# Designing a nanobody against a DUF3253 domain-containing protein

The target was a DUF3253 domain-containing protein: MSCVSDEQVRACILVMCAERGTEKSVCPSECARRLAEGHHDAWRGLMAVVREQGAQLAHDGRIHVLQKNQRVDPRTARGPIRYRIARAEQQQQQQQHQHQQQQ

The starting nanobody, numbered sequentially along its chain, was: QVQLVESGGGLVQPGRSLRLSCAASGYTLSNSANAWYRQAPGKQRELVASILNPRFISYADSVKGRFTISRDNGKNTVYLQMNSLKPEDTAVYYCNVIAKNYWGQGTQVTVSS

Predicted structure:
């Protein structure tokens, strides 16, 4: 059905969160709809993988999962969630990661 | 080993153009989204442009209409065409593979009279 890989789903979430900035958030359905390219109902079939990869990104410290404007654990949260880029942690981790990879 | 190597930076006058290239080895760029970031002296690194595929491209407001990101999958290379350069565009520009958080070493762009 879909030619969208897990890595591309992760990239979509990260790009959309980066576009939205540190003060705003993105809901999972926005990511699914962007990946589906406007095919009417195809985005619903992507919701599970989007949530799964969003949880992975939160575990990796790349984003925060939010519910009612509070950071939550995506594995236990129920109901609507949103994603937001991890501003200070992302910058520190990227600089440290790049330095360590080069050594 | 994954390497991202930026090139194409330099010193140019305001209003001129530059084309940055980021050649990847050890990783196929089309598997992820690729980005250009920049960092000016004393400032935070900022996202300039990103591309997942030709229909999924983003730009910072400060560069919209002047910069164009593209990718040549056959050469495993991502580009940033920078037109109408301004002194405010002076920075080190970095290539990034977003999902894997791979970074290049950067290339200096200086826009000065």
């Amino acid at each position: 059905m879909s030619c969208v890989s897990d890595e591309q789903v992760r990239a979509c979430i990260l790009v959309m969160c980066a576009e939205r900035g540190t003060e705003k958030s993105v809901c999972p359905s926005e990511c699914a709809r962007r990946l589906a390219e406007g095919h009417h109902d195809a985005w619903r079939g992507l919701m599970a993988v989007v949530r799964e990869q969003g949880a992975q990104l939160a575990h990796d410290g790349r984003i925060h999962v939010l519910q009612k404007n509070q950071r939550v654990d995506p594995r236990t949260a129920r109901g609507p969630i949103r994603y937001r880029i991890a501003r200070a942690e992302q910058q520190q981790q990227q600089q440290q990661h790049q330095h360590q990879q080069q050594q | 080993q994954v390497q991202l190597v930026e090139s194409g930076g330099g010193l140019v006058q305001p209003g001129r153009s530059l084309r940055l290239s980021c050649a990847a080895s050890g990783y196929t760029l089309s598997n992820s989204a690729n980005a250009w970031y920049r960092q000016a002296p004393g400032k935070q690194r900022e996202l300039v442009a990103s591309i997942l595929n030709p229909r999924f491209i983003s730009y910072a407001d400060s560069v919209k209409g002047r910069f164009t990101i593209s990718r040549d999958n056959g050469k495993n290379t991502v580009y940033l065409q920078m037109n109408s350069l301004k002194p405010e565009d002076t920075a080190v520009y970095y290539c990034n593979v977003i999902a894997k958080n791979y970074w290049g070493q950067g290339t200096q762009v200086t826009v000065s009279s």

Binding was never measured, and all structures and outcomes described here are computational predictions.

## The aromatic edge and CDR3

The first design combined p.Phe56Trp in CDR2 with p.Tyr102Ile in CDR3. The binder's Phe56 had rested against target Cys12 and Arg34, while Tyr102 had no stable contact. In the prediction, this variant looked like a worse binder than the template, the best design so far. Trp56 kept both contacts and reached target Leu35, and Ile102 made no lasting contact. The larger ring may have fitted poorly, or Tyr102 may have supported the binder's own loop.

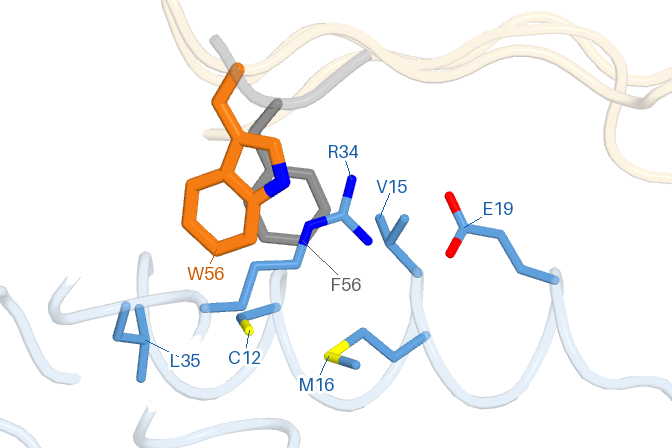
The p.Phe56Trp edit near target Cys12, Arg34 and Leu35, with the old side chain gray, the new one orange and target residues blue. The close-ups each come from a single predicted structure, whose polar contacts are dashed; the text follows the consensus of the predictions, so the two can differ.

The next design paired p.Ile98Thr with p.Tyr102Val. In CDR3, Ile98 had packed against target Leu14 and hydrogen-bonded through its backbone to target Arg62, whereas Tyr102 lay outside the interface. The predicted outcome for target engagement was a loss. Thr98 retained these contacts and added target Val15, and Val102 made no stable contact. A hydroxyl may have suited this nonpolar patch badly, although the loss of Tyr102 was again a possible cause.

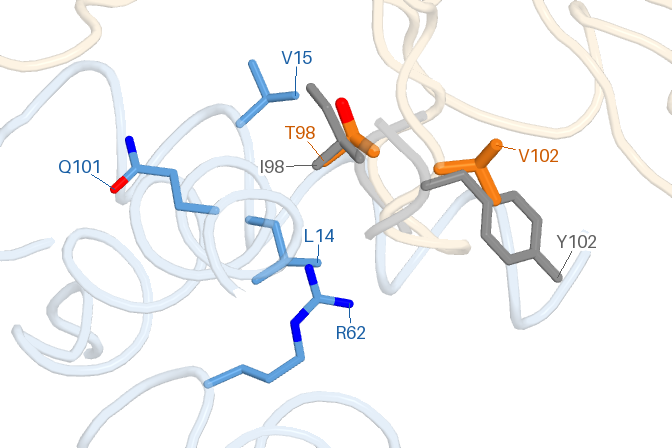
The p.Ile98Thr and p.Tyr102Val edits, with target Leu14, Val15 and Arg62.

The edits p.Asn31Lys in CDR1 and p.Ala99Val in CDR3 followed. Asn31 had only grazed target Ser5, Glu7 and Gln8, and Ala99 had sat against target Glu7 and Ala11. Introducing the pair left predicted affinity about the same, and the template stood. Lys31 merely brushed Glu7, while Val99 added packing with target Arg10 and a backbone hydrogen bond to target Arg62. Binder Ser32 lost its packing against Glu7, so gains and losses may have cancelled.

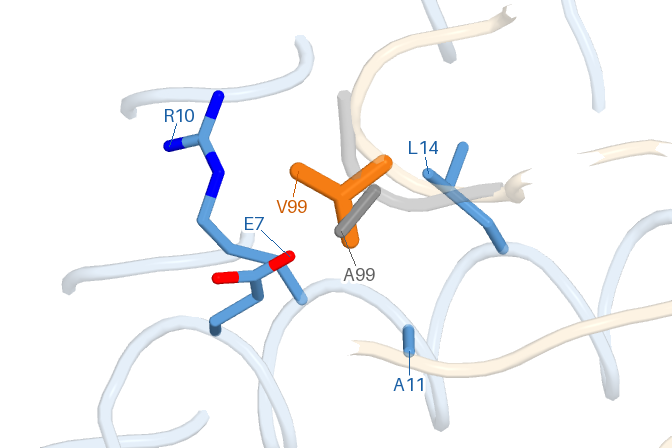
The p.Ala99Val edit beside target Glu7, Arg10 and Ala11.

The single edit p.Ile98Val shortened the side chain that had touched target Leu14. Carrying it, the binder formed a stronger modelled interaction than the template, and this design became the new template. Val98 packed against target Ala11, Leu14 and Val15 and kept the backbone hydrogen bond to target Arg62. Removing a methylene group probably let the residue settle into this nonpolar patch on the helix.

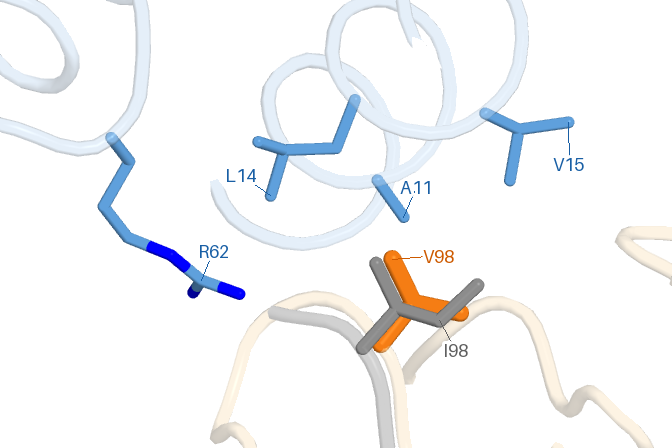
The p.Ile98Val edit among target Ala11, Leu14, Val15 and Arg62.

## CDR1 and the CDR2 contacts around target Arg34

In CDR1, p.Ala33Pro replaced a residue that had only skimmed target Ala11 and Val15. Versus the template, the design was predicted to bind far worse. Pro33 packed against target Gln8 and Ala11, but the nanobody shifted, losing hydrogen bonds from its Tyr27 to target Glu7 and from its Ser30 backbone to Gln8. Proline restricts the backbone, and this particular template apparently could not accommodate it without moving.

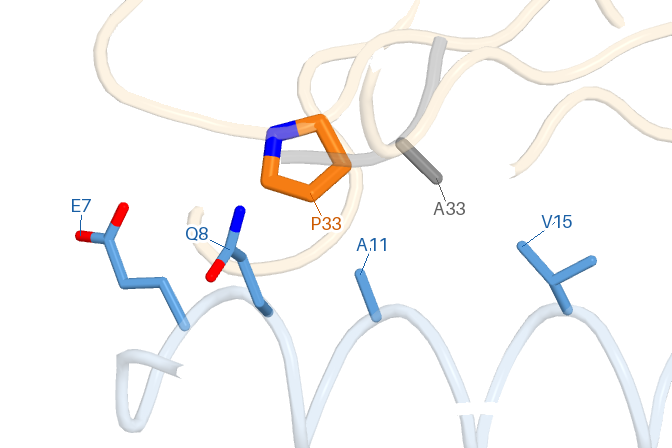
The p.Ala33Pro edit near target Glu7, Gln8, Ala11 and Val15.

Another design joined p.Ser32Lys in CDR1 to p.Ser50Gly in CDR2. The two serines had touched target Glu7 and Val15, respectively. The computed verdict was a roughly equivalent binder, and neither edit was kept. Lys32 lay against Glu7 without forming a salt bridge, and Gly50 lost its hold on Val15. Binder Phe56 picked up Val15 and framework Leu47 reached target Ala18, which may have compensated.

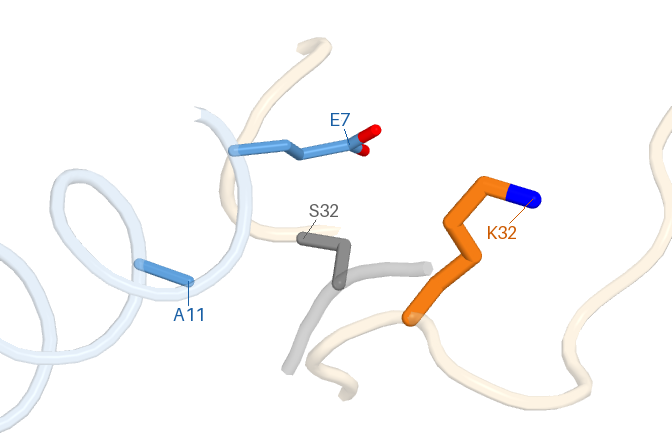
The p.Ser32Lys edit beside target Glu7 and Ala11.

Next came p.Asn34Val with p.Phe56Asn. Asn34 had made no stable target contact, while Phe56 lay against target Cys12, Met16 and Arg34 in this template. The variant looked like a better binder in the model, and both edits entered the template. Asn56 hydrogen-bonded to the side chain and backbone of Arg34. The binder's Ser58 also gained a hydrogen bond to Arg34, and its Ser32 gained one to target Glu7. A small amide plausibly suited the arginine better than a ring, though Val34, still out of contact, could have helped from within the binder.

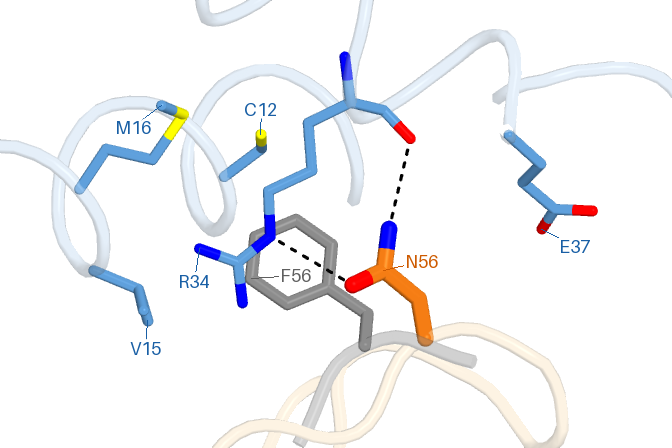
The p.Phe56Asn edit with target Cys12, Met16, Arg34 and Glu37.

The neighbouring edits p.Arg55Lys and p.Asn56Tyr were then combined. Arg55 had been in faint contact with target Glu37, and Asn56 had held target Arg34 by hydrogen bonds. The expected effect on engagement was a large loss. Lys55 remained marginal. Tyr56 hydrogen-bonded to Arg34 and packed against it and Glu37, but the bond to the target backbone disappeared and the binder moved. The ring was probably too bulky to reproduce the close approach of asparagine.

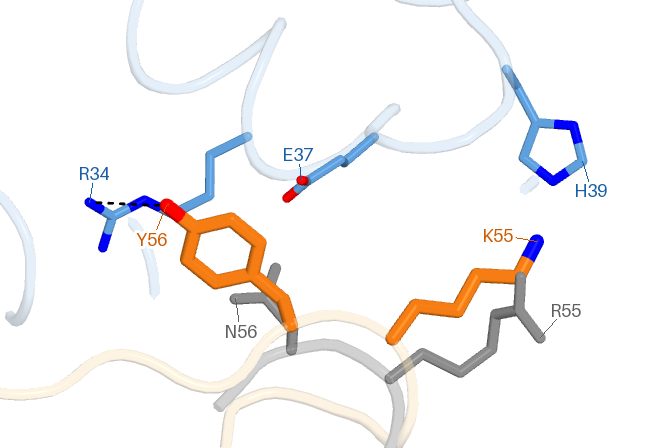
The p.Asn56Tyr and p.Arg55Lys edits near target Arg34 and Glu37.

The edit p.Ser58Asn altered a CDR2 residue that had hydrogen-bonded to target Glu19 and Arg34. Introducing it roughly preserved predicted affinity, and the template was retained. Asn58 only brushed those residues, and binder Ser32 lost its bond to target Glu7, while binder Leu47 gained packing with target Val15. Exposed hydrogen bonds compete with water, which may explain why losing these cost so little.

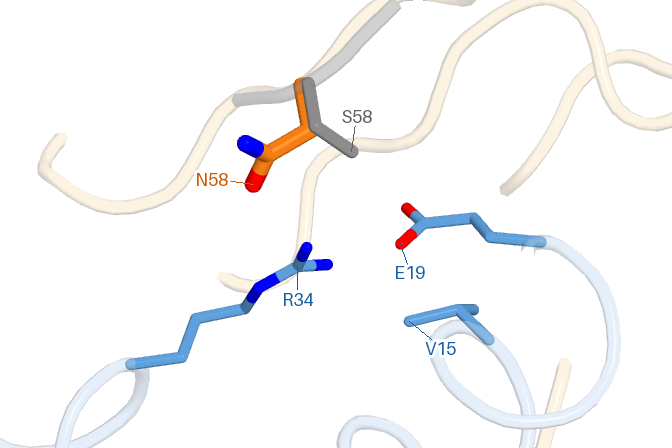
The p.Ser58Asn edit near target Glu19 and Arg34.

## The centre of the helical face

In CDR2, p.Leu52Ala trimmed a side chain that had covered target Ala11, Cys12 and Val15. With this edit, the binder's modelled interaction was far weaker than the template's. Ala52 made no lasting contact, the nanobody shifted, and its Asn56 and Asn101 lost their hydrogen bonds to target Arg34 and Arg62, respectively. Nonpolar bulk at position 52 thus appeared to anchor the surrounding polar contacts.

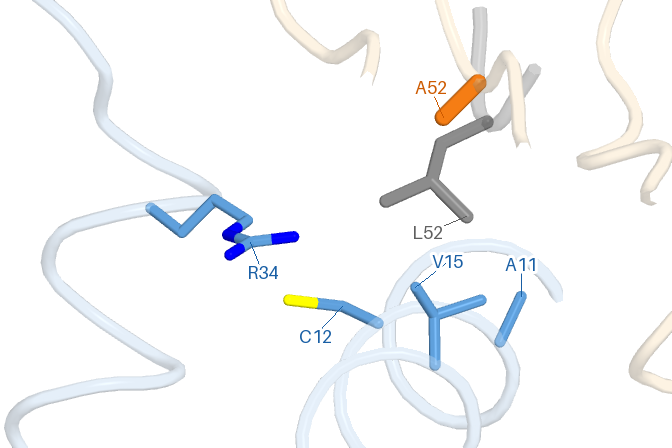
The p.Leu52Ala edit facing target Ala11, Cys12 and Val15.

The same position was changed by p.Leu52Arg, together with p.Asn53Leu. Leu52 had occupied the nonpolar patch around target Cys12, and Asn53 had grazed target Gln8. Compared with the template, the design was predicted to bind far worse. The model could not place it reliably on the target, so no new contacts could be assigned. Forcing a long, charged side chain onto a nonpolar surface was a likely cause, though Leu53 was not tested separately.

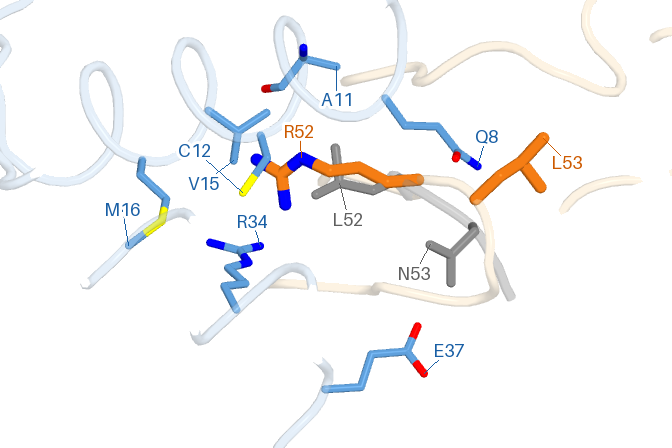
The p.Leu52Arg and p.Asn53Leu variant laid onto the template's pose, near target Gln8, Ala11, Cys12 and Val15.

A further design carried p.Asn53Tyr and p.Val98Gly. Asn53 had lain at the fringe of target Gln8, and Val98 had packed against target Ala11, Leu14 and Val15. The predicted verdict was a severely impaired binder. Tyr53 gained packing and a backbone hydrogen bond with Gln8. Gly98 kept the backbone bond to target Arg62 but lost all its packing, and binder Ala99 lost its own bond to Arg62. Emptying the nonpolar patch and loosening CDR3 probably outweighed any gain at position 53.

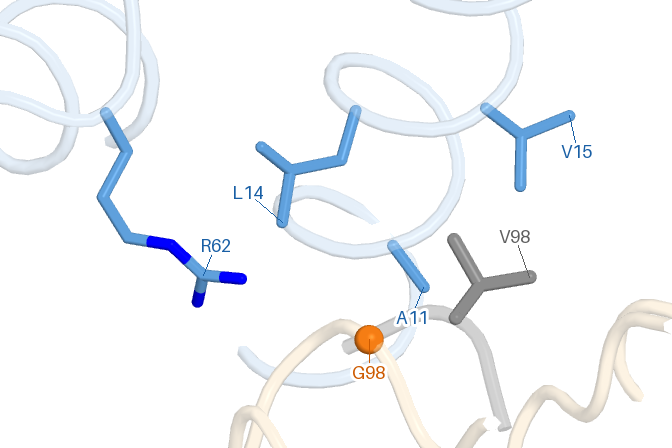
The p.Val98Gly edit facing target Ala11, Leu14, Val15 and Arg62.

The edits p.Ser50Arg and p.Lys100Arg placed arginine in CDR2 and CDR3. Ser50 had touched target Val15, and Lys100 had only brushed target Glu7. In the model, this variant looked far worse than the template. Arg50 formed a salt bridge with target Glu19 but lay close to target Arg34, while Arg100 approached target Arg10. The binder shifted, and its Asn56 lost the bond to the Arg34 backbone. Repulsion or crowding probably overwhelmed the new ion pair.

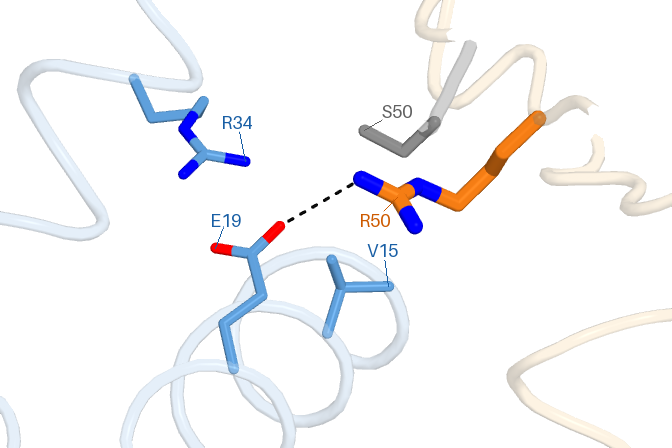
The p.Ser50Arg edit among target Val15, Glu19 and Arg34.

The edit p.Ala33Pro then returned alongside p.Leu52Ile. Ala33 had scarcely reached target Ala11, and Leu52 had covered target Ala11, Cys12 and Val15. The predicted outcome for engagement was an improvement, and both edits were carried forward. Pro33 packed against target Glu7, Gln8 and Ala11, and Ile52 against Gln8 and Cys12. The differently branched isoleucine may have left room for proline at Ala11. However, the template had also acquired Val34 and Asn56 since proline was first tried, so the reversal could not be assigned to Ile52 alone.

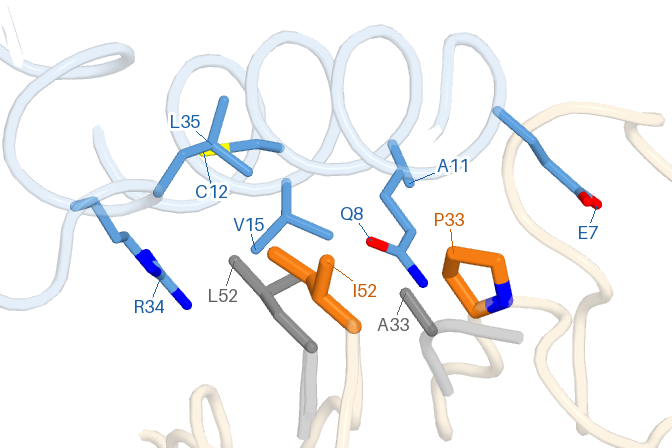
The p.Leu52Ile and p.Ala33Pro edits along target Glu7, Gln8, Ala11 and Cys12.

## The polar rim and adjoining packing sites

The next design combined p.Tyr27Thr in CDR1 with p.Val98Lys. Tyr27 had hydrogen-bonded to target Glu7, and Val98 had filled the patch formed by target Ala11, Leu14 and Val15. Introducing these edits sharply lowered predicted affinity. Thr27 lost contact with Glu7, whereas Lys98 retained all of valine's partners. Placing a charge against nonpolar residues was probably costly despite the preserved contacts, and the missing tyrosine bond may have contributed.

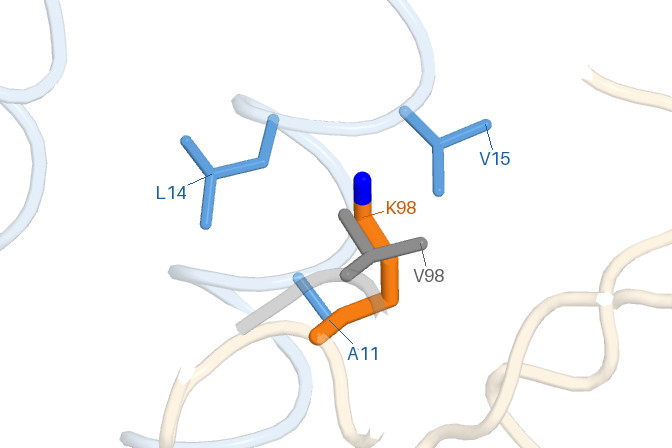
The p.Val98Lys edit against target Ala11, Leu14 and Val15.

The edit p.Ser32Asn was paired with the reversion p.Ile52Leu. Ser32 had hydrogen-bonded to target Glu7, and Ile52 had touched target Gln8 and Cys12. Carrying both, the binder formed a weaker computed interaction than the template. Asn32 only grazed Glu7, and Leu52 exchanged Gln8 for target Ala11. This fitted the idea that leucine and binder Pro33 competed for space, although the lost serine bond offered another explanation.

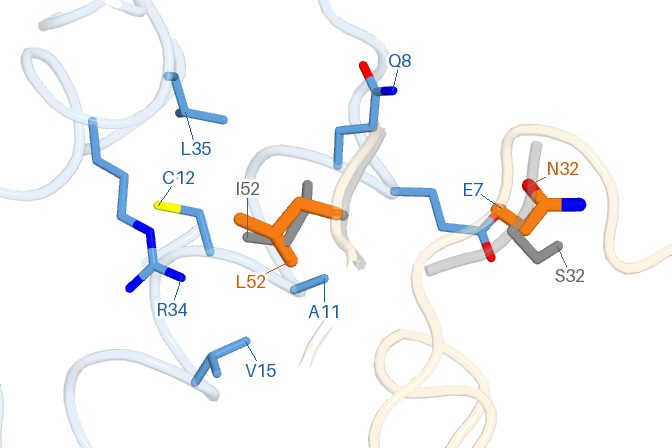
The p.Ile52Leu and p.Ser32Asn edits near target Glu7, Gln8, Ala11 and Cys12.

The edits p.Tyr27Arg and p.Arg55Lys addressed opposite edges of the interface. Tyr27 had hydrogen-bonded to target Glu7, and in this template Arg55 had formed a salt bridge with target Glu37. The design was predicted to bind about as well as the template, which was kept. Arg27 found no stable partner, and Lys55 touched Glu37 without the salt bridge. A new salt bridge from binder Lys100 to Glu7 may have offset these losses.

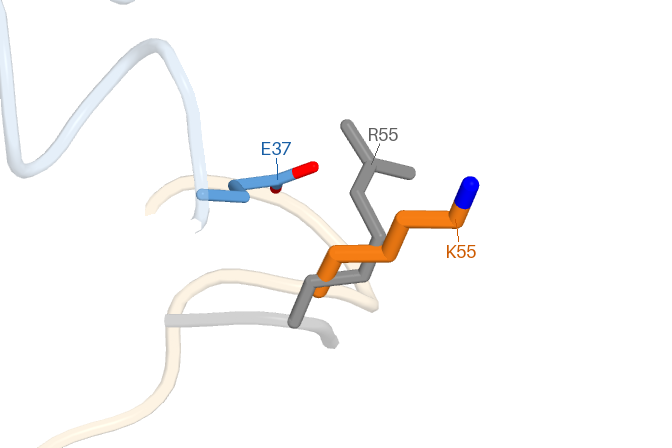
The p.Arg55Lys edit beside target Glu37.

Another design brought together p.Ser50Trp and, in CDR3, p.Asn101Glu. Ser50 had touched target Val15, while Asn101 had packed against and hydrogen-bonded to target Arg62. The computed verdict was a greatly impaired binder. Trp50 spread across target Cys12, Val15 and Arg34, and binder Ser58 lost its bond to target Glu19. Glu101 formed a salt bridge with Arg62 but sat near target Glu89. Crowding at position 50, repulsion at position 101, or both could have been responsible.

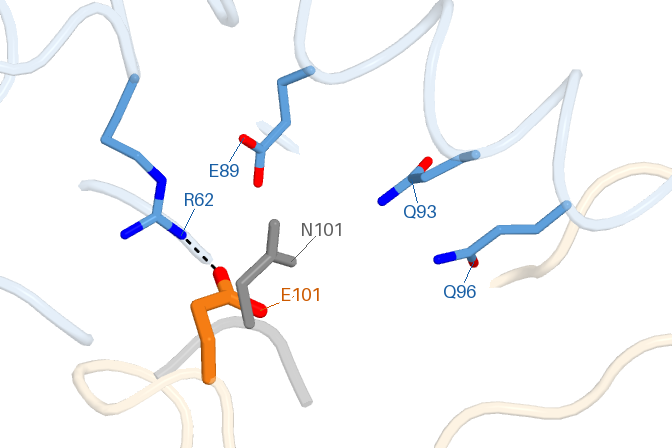
The p.Asn101Glu edit near target Arg62 and Glu89.

## What the target favored

The best design overall carried p.Ala33Pro, p.Asn34Val, p.Leu52Ile, p.Phe56Asn and p.Ile98Val. It had a confidently modelled interface and was predicted to bind far better than the starting nanobody.

Its sequence was: QVQLVESGGGLVQPGRSLRLSCAASGYTLSNSPVAWYRQAPGKQRELVASIINPRNISYADSVKGRFTISRDNGKNTVYLQMNSLKPEDTAVYYCNVVAKNYWGQGTQVTVSS

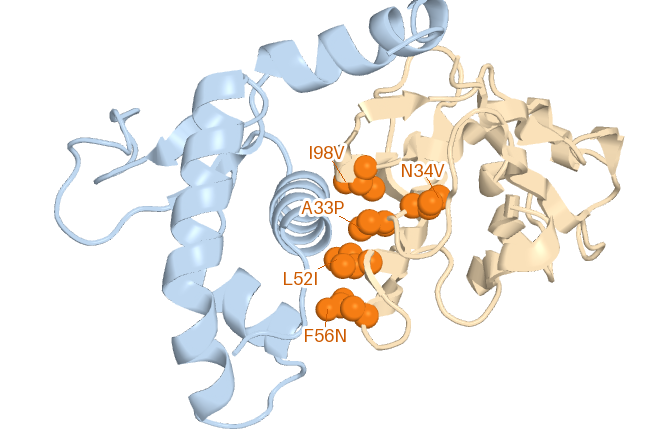
The final complex, with the target pale blue, the binder pale orange and side chains that differ from the start shown as orange spheres.

The predictions favored compact, nonpolar side chains against the target helix running from Glu7 to Val15. Valine suited binder position 98, facing target Ala11, Leu14 and Val15. Position 52 needed aliphatic bulk over target Cys12, with isoleucine performing best in the company of Pro33. Proline was unfavorable in an earlier template, so it depended on its context.

Around this core, the predictions favored small polar residues: binder Asn56, introduced with Val34, bonded to target Arg34, and binder Asn101 and the CDR3 backbone held target Arg62. Framework Trp103 added packing against target Gln93 and His97. The binder's side chains at positions 27, 32, 55 and 58 appeared more tolerant of change.

The predictions argued against removing bulk or adding charge at binder positions 52 and 98, and against large residues at 50 and 56, although most of this evidence came from paired edits. They also cautioned against salt bridges that brought a like charge alongside, as at the target's Glu19 and Arg34 or its Arg62 and Glu89.